Mutating an antibody Fv against an acidic helical surface

The target, a protein-tyrosine-phosphatase-like N-terminal domain-containing protein from Microbacteriaceae, presents helices crowded with carboxylates around a few nonpolar side chains. A binder has to cover that surface while compensating the charged groups it takes out of water. All structures and binding changes here are a computational model's predictions, and none has been observed.

Target: MEPEKEKEAVGKVAERLAEKFPDVSPEHIDDVVQSEYEALADAPVRDYIPVLVEHEAREDLTRESRETGDAPN

Starting Fv: VH: EVQLVESGGGLVQPGGSLRLSCAASGFTFSDYDMHWVRQAPGKGLEWVAYIKTSTGIKSYADSVKGRFTISADTSKNTAYLQMNSLRAEDTAVYYCARLLRGLYSGRRFDYWGQGTLVTVSS VL: DIQMTQSPSSLSASVGDRVTITCRASQSISSSLAWYQQKPGKAPKLLIYSASTLQSGVPSRFSGSGSGTDFTLTISSLQPEDFATYYCQQSRPSSSTFGQGTKVEIK

Predicted complex (target, then binder):
Amino acid sequence: MEPEKEKEAVGKVAERLAEKFPDVSPEHIDDVVQSEYEALADAPVRDYIPVLVEHEAREDLTRESRETGDAPN
Amino acid sequence: EVQLVESGGGLVQPGGSLRLSCAASGFTFSDYDMHWVRQAPGKGLEWVAYIKTSTGIKSYADSVKGRFTISADTSKNTAYLQMNSLRAEDTAVYYCARLLRGLYSGRRFDYWGQGTLVTVSS
Amino acid sequence: DIQMTQSPSSLSASVGDRVTITCRASQSISSSLAWYQQKPGKAPKLLIYSASTLQSGVPSRFSGSGSGTDFTLTISSLQPEDFATYYCQQSRPSSSTFGQGTKVEIK
């Protein structure tokens, strides 16, 4: 996947997660998505980066919601 | 209580190998990525490597690429640093530290191990 | 590659003094900065993260400020247990870099 298309697809991950987690601020969702994206910078196979980012970010947001009211970070 | 315990340090000749371990307890291991940070005697802190425990994706400082390998065994809550082709400049105390996954601006090492000394000398 | 430069490299101070340490990043890191304290023979201890958020259990005399490239750690009234070496760290998810350290010594 081209780097520009990869970044665009990752941007759409944040939009989808905002719909799934309406009680979480869009800024925090963007931060979680960017964190997971940057953590995959050295992944050797890039074809599925947006899918991995979405999966990891969703798990992060799910963990945070179970902790009930804990501030992000 | 959160604990990180490094082991495996010692004296080794240049060109030799060592394997460091970081045994973790007191927290959910899969919620954290594991890092190694080293400190040469009388010098500052130098980040060495991390492993994202959920995916196995790894990253290394340029000074150790190709010589060091980080790994983790989630069934044992343990991270490892395999150090090959050791050089005198690798002499340092090696710390492991944890970092909560998913953080962006709030990334920090809230817990560190006590460190293990690696001495590379003829 | 983001370089972190601390100033000063060392300083001498008395108990009760206000101490200020600065950290400059070679490019903007927004607020992705942490401060650590280290005493001889011990692991570093987290003081501040996100540039200004105090870690739980750290005394309120420690504070951090800054955003972008210029950051400051302040100790409002130095105590005997505060003589140590202090490090800043930029911690973007793709890289991590420490400053060279600032040693705070008793005058």

Numbering is sequential along each chain.

Round 1. Heavy-chain D31->F + G102->N. D31, in CDR-H1, rests against target R63, and the backbone of G102, in CDR-H3, hydrogen-bonds to target E36. The pair is computed to be strongly unfavorable, with no reliable pose. Position 102 may lack room for a side chain, though either mutation could be responsible.

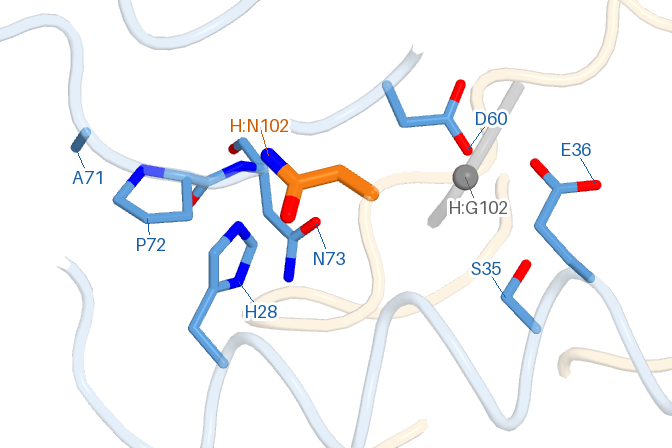
Heavy-chain G102->N with target S35, E36 and D60; in close-ups the old side chain is gray, the new one orange and the target blue. Throughout, dashed lines are the polar contacts of just the one model drawn; a bond that most other predictions lack is treated as absent in the text.

Round 2. Heavy-chain G106->T + light-chain S94->R. G106 has no lasting target contact, while S94, in CDR-L3, grazes target E38 and A41. The calculation strongly disfavors this variant and cannot place it confidently. Such sparse contacts do not explain the loss.

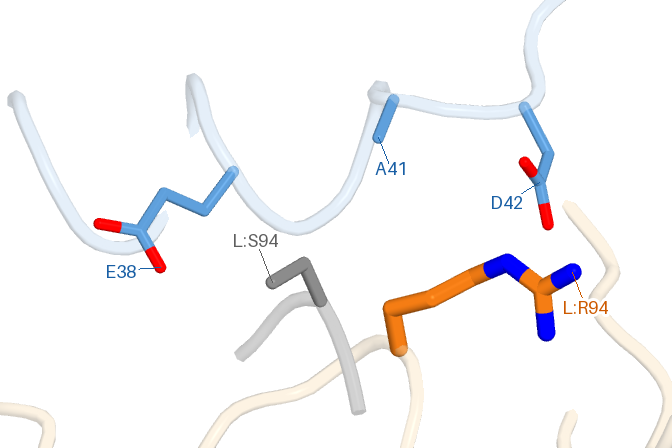
Light-chain S94->R with target E38, A41 and D42.

Round 3. Heavy-chain T55->V + R108->K. T55, in CDR-H2, lies against target E56; R108 makes no persistent contact. This combination is computed to be favorable and is carried forward. V55 brushes target L40, L52 and E56, and K108 stays off the target. Heavy-chain K52 gains contact with target L40, and heavy-chain R101 a salt bridge to target E36. Swapping a hydroxyl for a methyl may suit the neighboring leucines, but K108 could contribute indirectly.

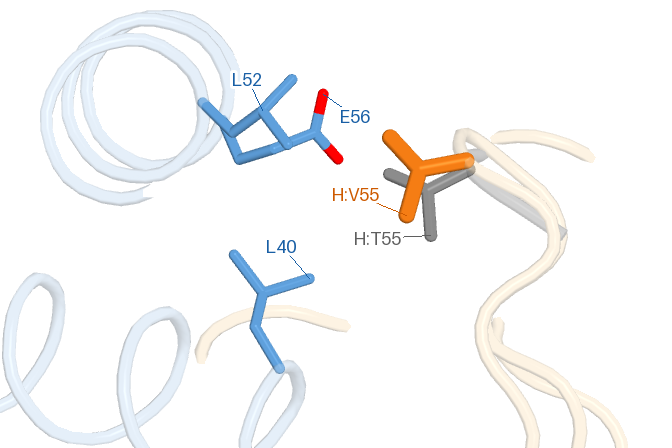
Heavy-chain T55->V with target L40, L52 and E56.

Round 4. Heavy-chain L100->Y + Y104->H. In CDR-H3, L100 contacts target R63, while Y104 lies across target D31, Q34, S35 and E38, hydrogen-bonding to the last. Against the best design so far, the calculation heavily disfavors them. The Fv adopts a different pose, with Y100 just reaching target T68 and H104 target D23. The original residues probably help locate the loop.

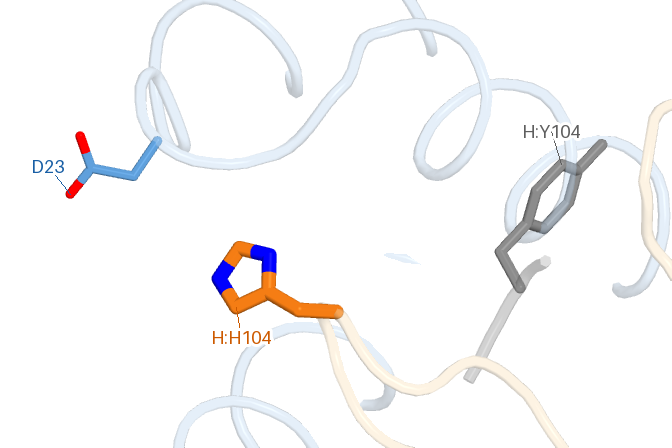
Heavy-chain Y104->H with target D23.

Round 5. Heavy-chain G102->I + Y104->I. These replace the glycine whose backbone bonds to target E36 and the tyrosine spanning target D31 to E38. The result is computed to be very unfavorable, and no dependable pose emerges. Branched side chains may crowd the loop, and isoleucine cannot reproduce a flat ring.

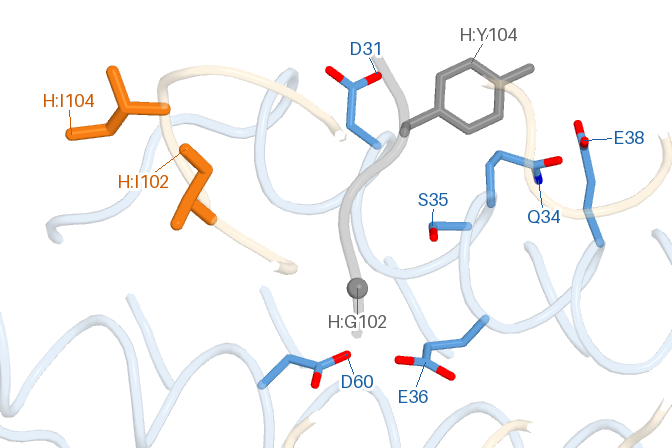
Heavy-chain G102->I + Y104->I with target D31, Q34, S35, E36 and E38.

Round 6. Heavy-chain V55->L + L100->D. V55 lightly touches target L40, L52 and E56, and L100 leans on target R63. The calculation disfavors the pair by a wide margin, leaving the pose unresolved. Aspartate could pair with R63, but may be repelled by the surrounding acids; leucine may also fit poorly at 55.

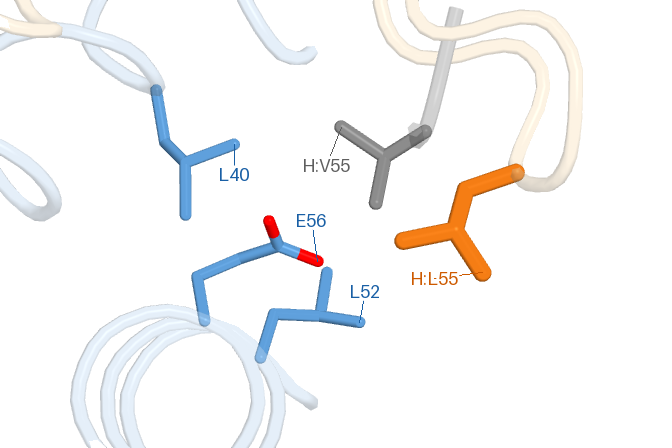
Heavy-chain V55->L with target L40, L52 and E56.

Round 7. Heavy-chain Y50->D + Y104->V. Y50, in CDR-H2, hydrogen-bonds to the backbone of target A39, and Y104 covers the helix around target S35. Together they are computed to be sharply unfavorable, without a trustworthy pose. Losing two large side chains while adding a negative charge is a plausible cause.

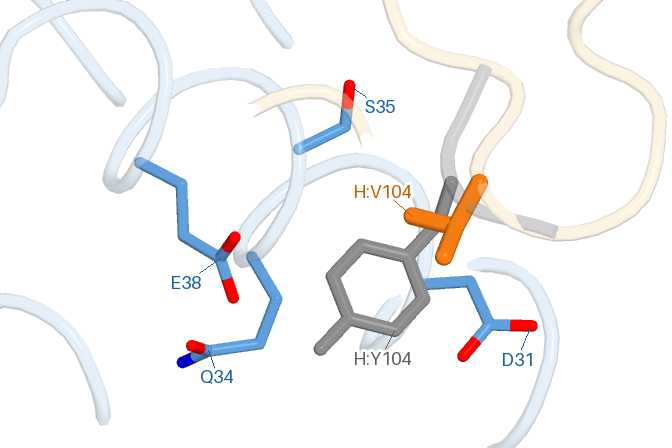
Heavy-chain Y104->V with target D31, Q34, S35 and E38.

Round 8. Heavy-chain Y50->G + L100->F. The outgoing residues meet the target's A39 backbone and R63, respectively. This variant is strongly disfavored by the calculation, which finds no convincing pose. Glycine cannot supply the side-chain hydrogen bond, and a ring may not fit at 100.

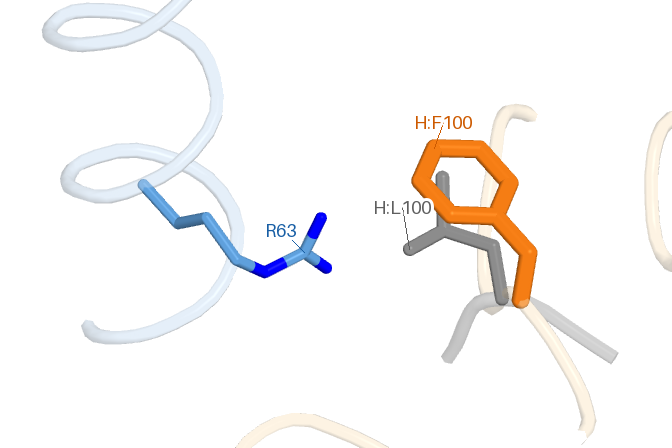
Heavy-chain L100->F with target R63.

Round 9. Heavy-chain Y104->S + light-chain R92->E. Both engage target E38, Y104 by a hydrogen bond and R92, in CDR-L3, by a salt bridge. The change is computed to be highly unfavorable, and the pose becomes uncertain. Glutamate would probably repel E38, while serine covers little of the helix.

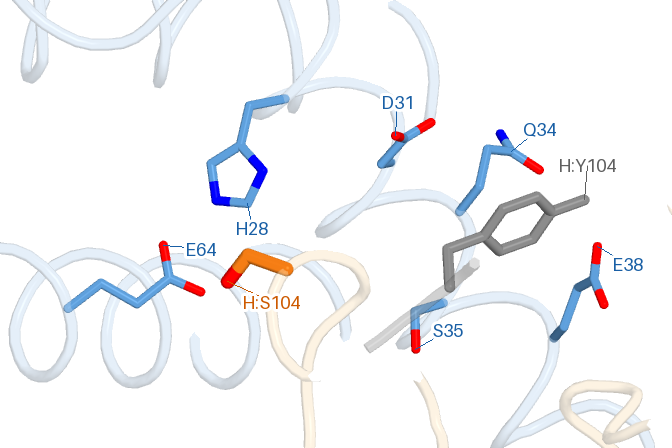
Heavy-chain Y104->S with target D31, Q34, S35 and E38.

Round 10. Heavy-chain V55->N + light-chain P93->L. V55 borders target L40 and L52; P93 sits against target S35, E38 and A39. The calculation strongly disfavors the two and settles on no pose. Proline's compact ring may hold CDR-L3 against the helix, and asparagine may be a poor substitute near leucines.

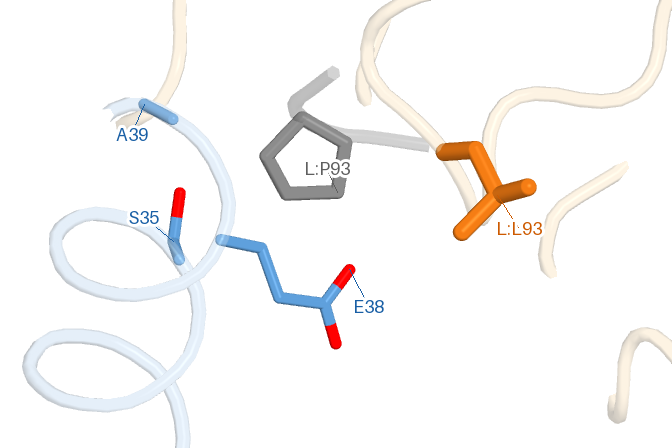
Light-chain P93->L with target S35, E38 and A39.

Round 11. Heavy-chain S54->A + S59->T. These CDR-H2 serines hydrogen-bond to target E56 and D42, respectively. The pair is computed to be very unfavorable, with no secure placement. Alanine removes one hydroxyl, and threonine's extra methyl may misalign the other.

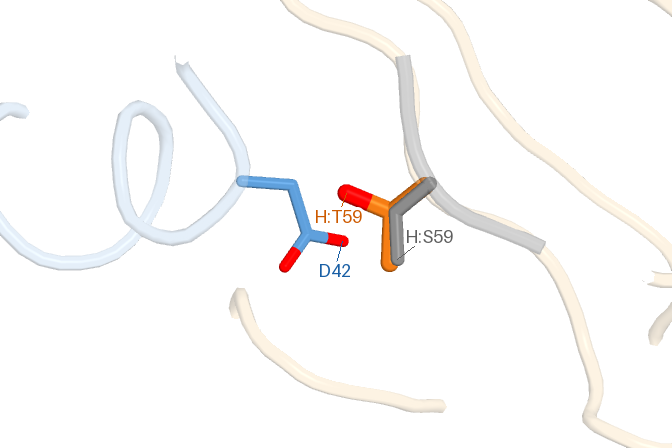
Heavy-chain S59->T with target D42.

Round 12. Heavy-chain V55->P + L103->E. V55 skims target L40, L52 and E56, and the L103 backbone hydrogen-bonds to target S35. The calculation heavily disfavors this combination and yields no reliable pose. Proline may distort CDR-H2, and glutamate brings another acid to an acidic surface.

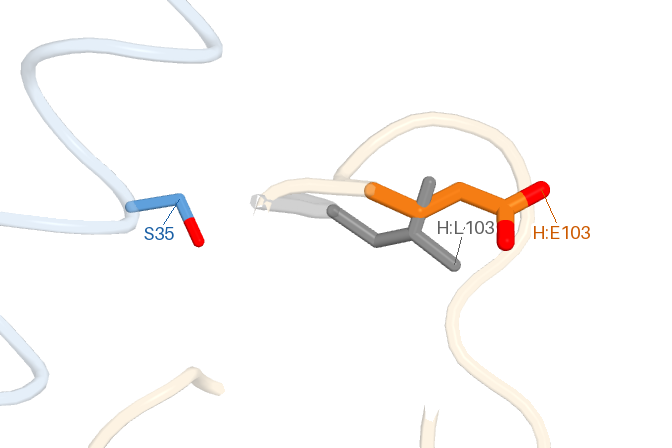
Heavy-chain L103->E with target S35.

Round 13. Heavy-chain D31->R + Y104->R. The aspartate contacts target R63, and the tyrosine covers target D31, Q34, S35 and E38. Despite the added positive charge, the variant is computed to be strongly unfavorable and has no clear pose. R31 may repel target R63, and a flexible arginine may not replace the ring.

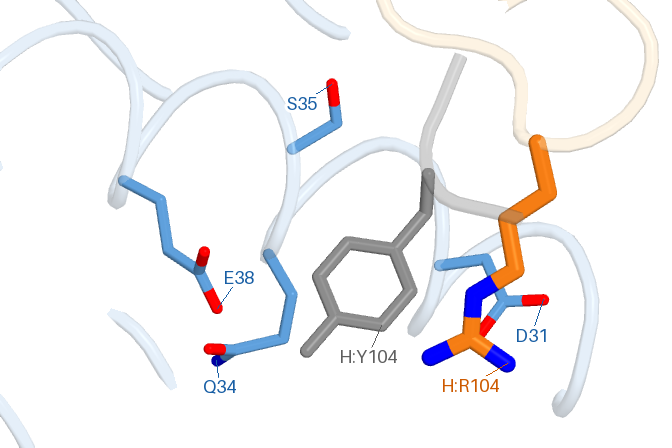
Heavy-chain Y104->R with target D31, Q34, S35 and E38.

Round 14. Heavy-chain D31->N + Y50->R. D31 adjoins target R63, and Y50 bonds to the backbone of target A39. The calculation favors the pair, and both join the best design so far. R50 preserves the hydrogen bond, while N31 only grazes R63. Heavy-chain Y104 loses its contacts with target E38, and heavy-chain R101 its backbone bond to R63. The contacts do not explain the gain; the more positive net charge may, though neither mutation is tested alone.

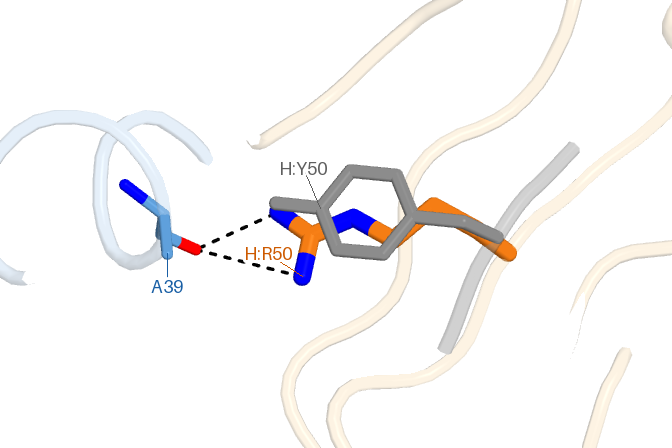
Heavy-chain Y50->R with target A39.

Round 15. Heavy-chain V55->S + K58->T. V55 now rests on target E56, and K58 lightly touches target D42. This is computed to be severely unfavorable, with the pose left in doubt. Serine lacks the branching shared by threonine and valine, and removing lysine may reduce attraction to the target.

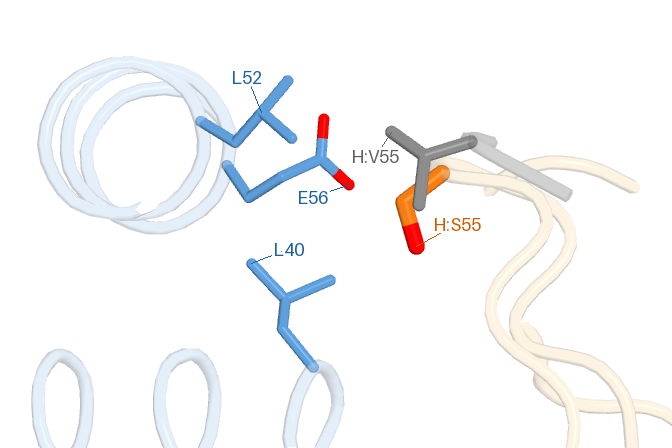
Heavy-chain V55->S with target L40, L52 and E56.

Round 16. Heavy-chain R101->K + L103->F. R101 forms salt bridges with target E36, E56 and D60, bonds to the E56 backbone and lies near the like-charged R63. The L103 backbone bonds to target S35. The calculation strongly disfavors the pair. K101 pairs with target E56, E59 and D60 and makes a backbone bond to R63, but misses E36 and the E56 backbone. F103 contacts target D31 and S35, and light-chain R92 gains contact with target E38, while heavy-chain Y104 loses target D31 and Q34. Lysine probably cannot match arginine's spread of hydrogen-bond donors, and phenylalanine may displace Y104.

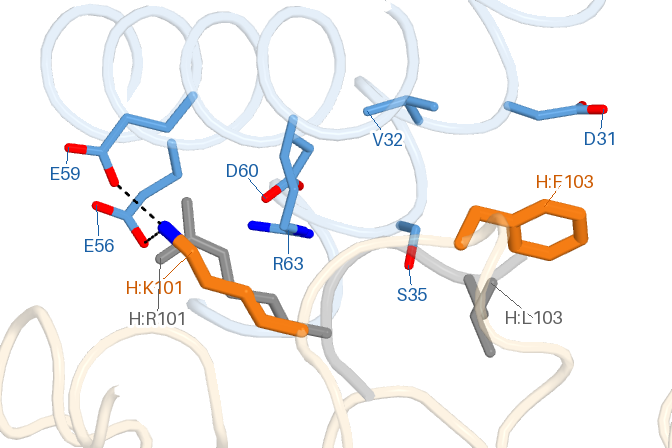
Heavy-chain R101->K + L103->F with target D31, S35, E56, E59, D60 and R63.

Round 17. Heavy-chain S59->H + light-chain S94->Y. S59 hydrogen-bonds to target D42, and S94 brushes target E38 and D42. The mutations are computed to be deeply unfavorable, and no credible pose results. Two rings may overcrowd the space around D42.

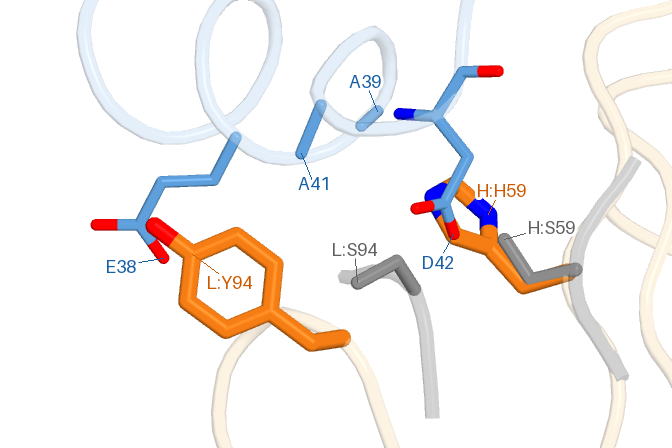
Heavy-chain S59->H + light-chain S94->Y with target E38, A39, A41 and D42.

The best design overall comes from round 14 and carries heavy-chain D31->N + Y50->R + T55->V + R108->K. Its predicted binding is much better than the starting Fv's, and its interface is modelled with confidence.

Final Fv: VH: EVQLVESGGGLVQPGGSLRLSCAASGFTFSNYDMHWVRQAPGKGLEWVARIKTSVGIKSYADSVKGRFTISADTSKNTAYLQMNSLRAEDTAVYYCARLLRGLYSGRKFDYWGQGTLVTVSS VL: DIQMTQSPSSLSASVGDRVTITCRASQSISSSLAWYQQKPGKAPKLLIYSASTLQSGVPSRFSGSGSGTDFTLTISSLQPEDFATYYCQQSRPSSSTFGQGTKVEIK

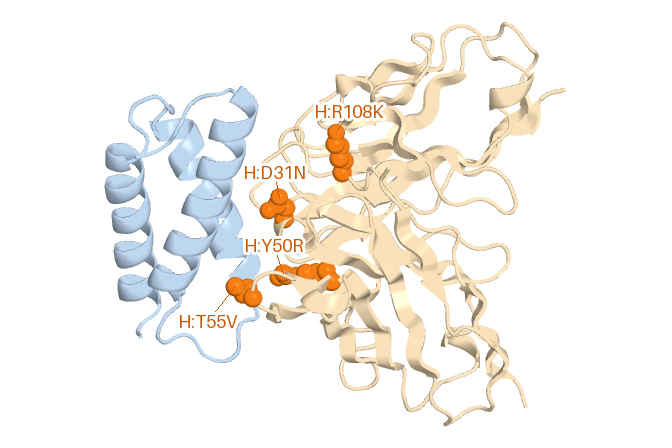
The final complex, with the target pale blue, the binder pale orange and the side chains that differ from the start as orange spheres.

The predictions favor positive charge placed at the target's acidic cluster: heavy-chain K52 at E36 and E56, and heavy-chain R101 at those two and D60. Elsewhere on the heavy chain, they favor a long donor at 50 for the target's A39 backbone, serines at 54 and 59 for target E56 and D42, and branched nonpolar residues at 55 and 57 near target L40. In CDR-H3 they favor L100 against target R63, G102 and L103 with their backbones bonded to target E36 and S35, and Y104 across target D31, Q34 and S35. Light-chain P93 covers the same helix at S35, E38 and A39.

The calculation disfavors variants that add acids, replace heavy-chain Y104, or enlarge heavy-chain S59, heavy-chain G102 or light-chain S94, and extra arginines do not help everywhere. Because every mutation comes paired with another, these preferences for individual positions remain inferences.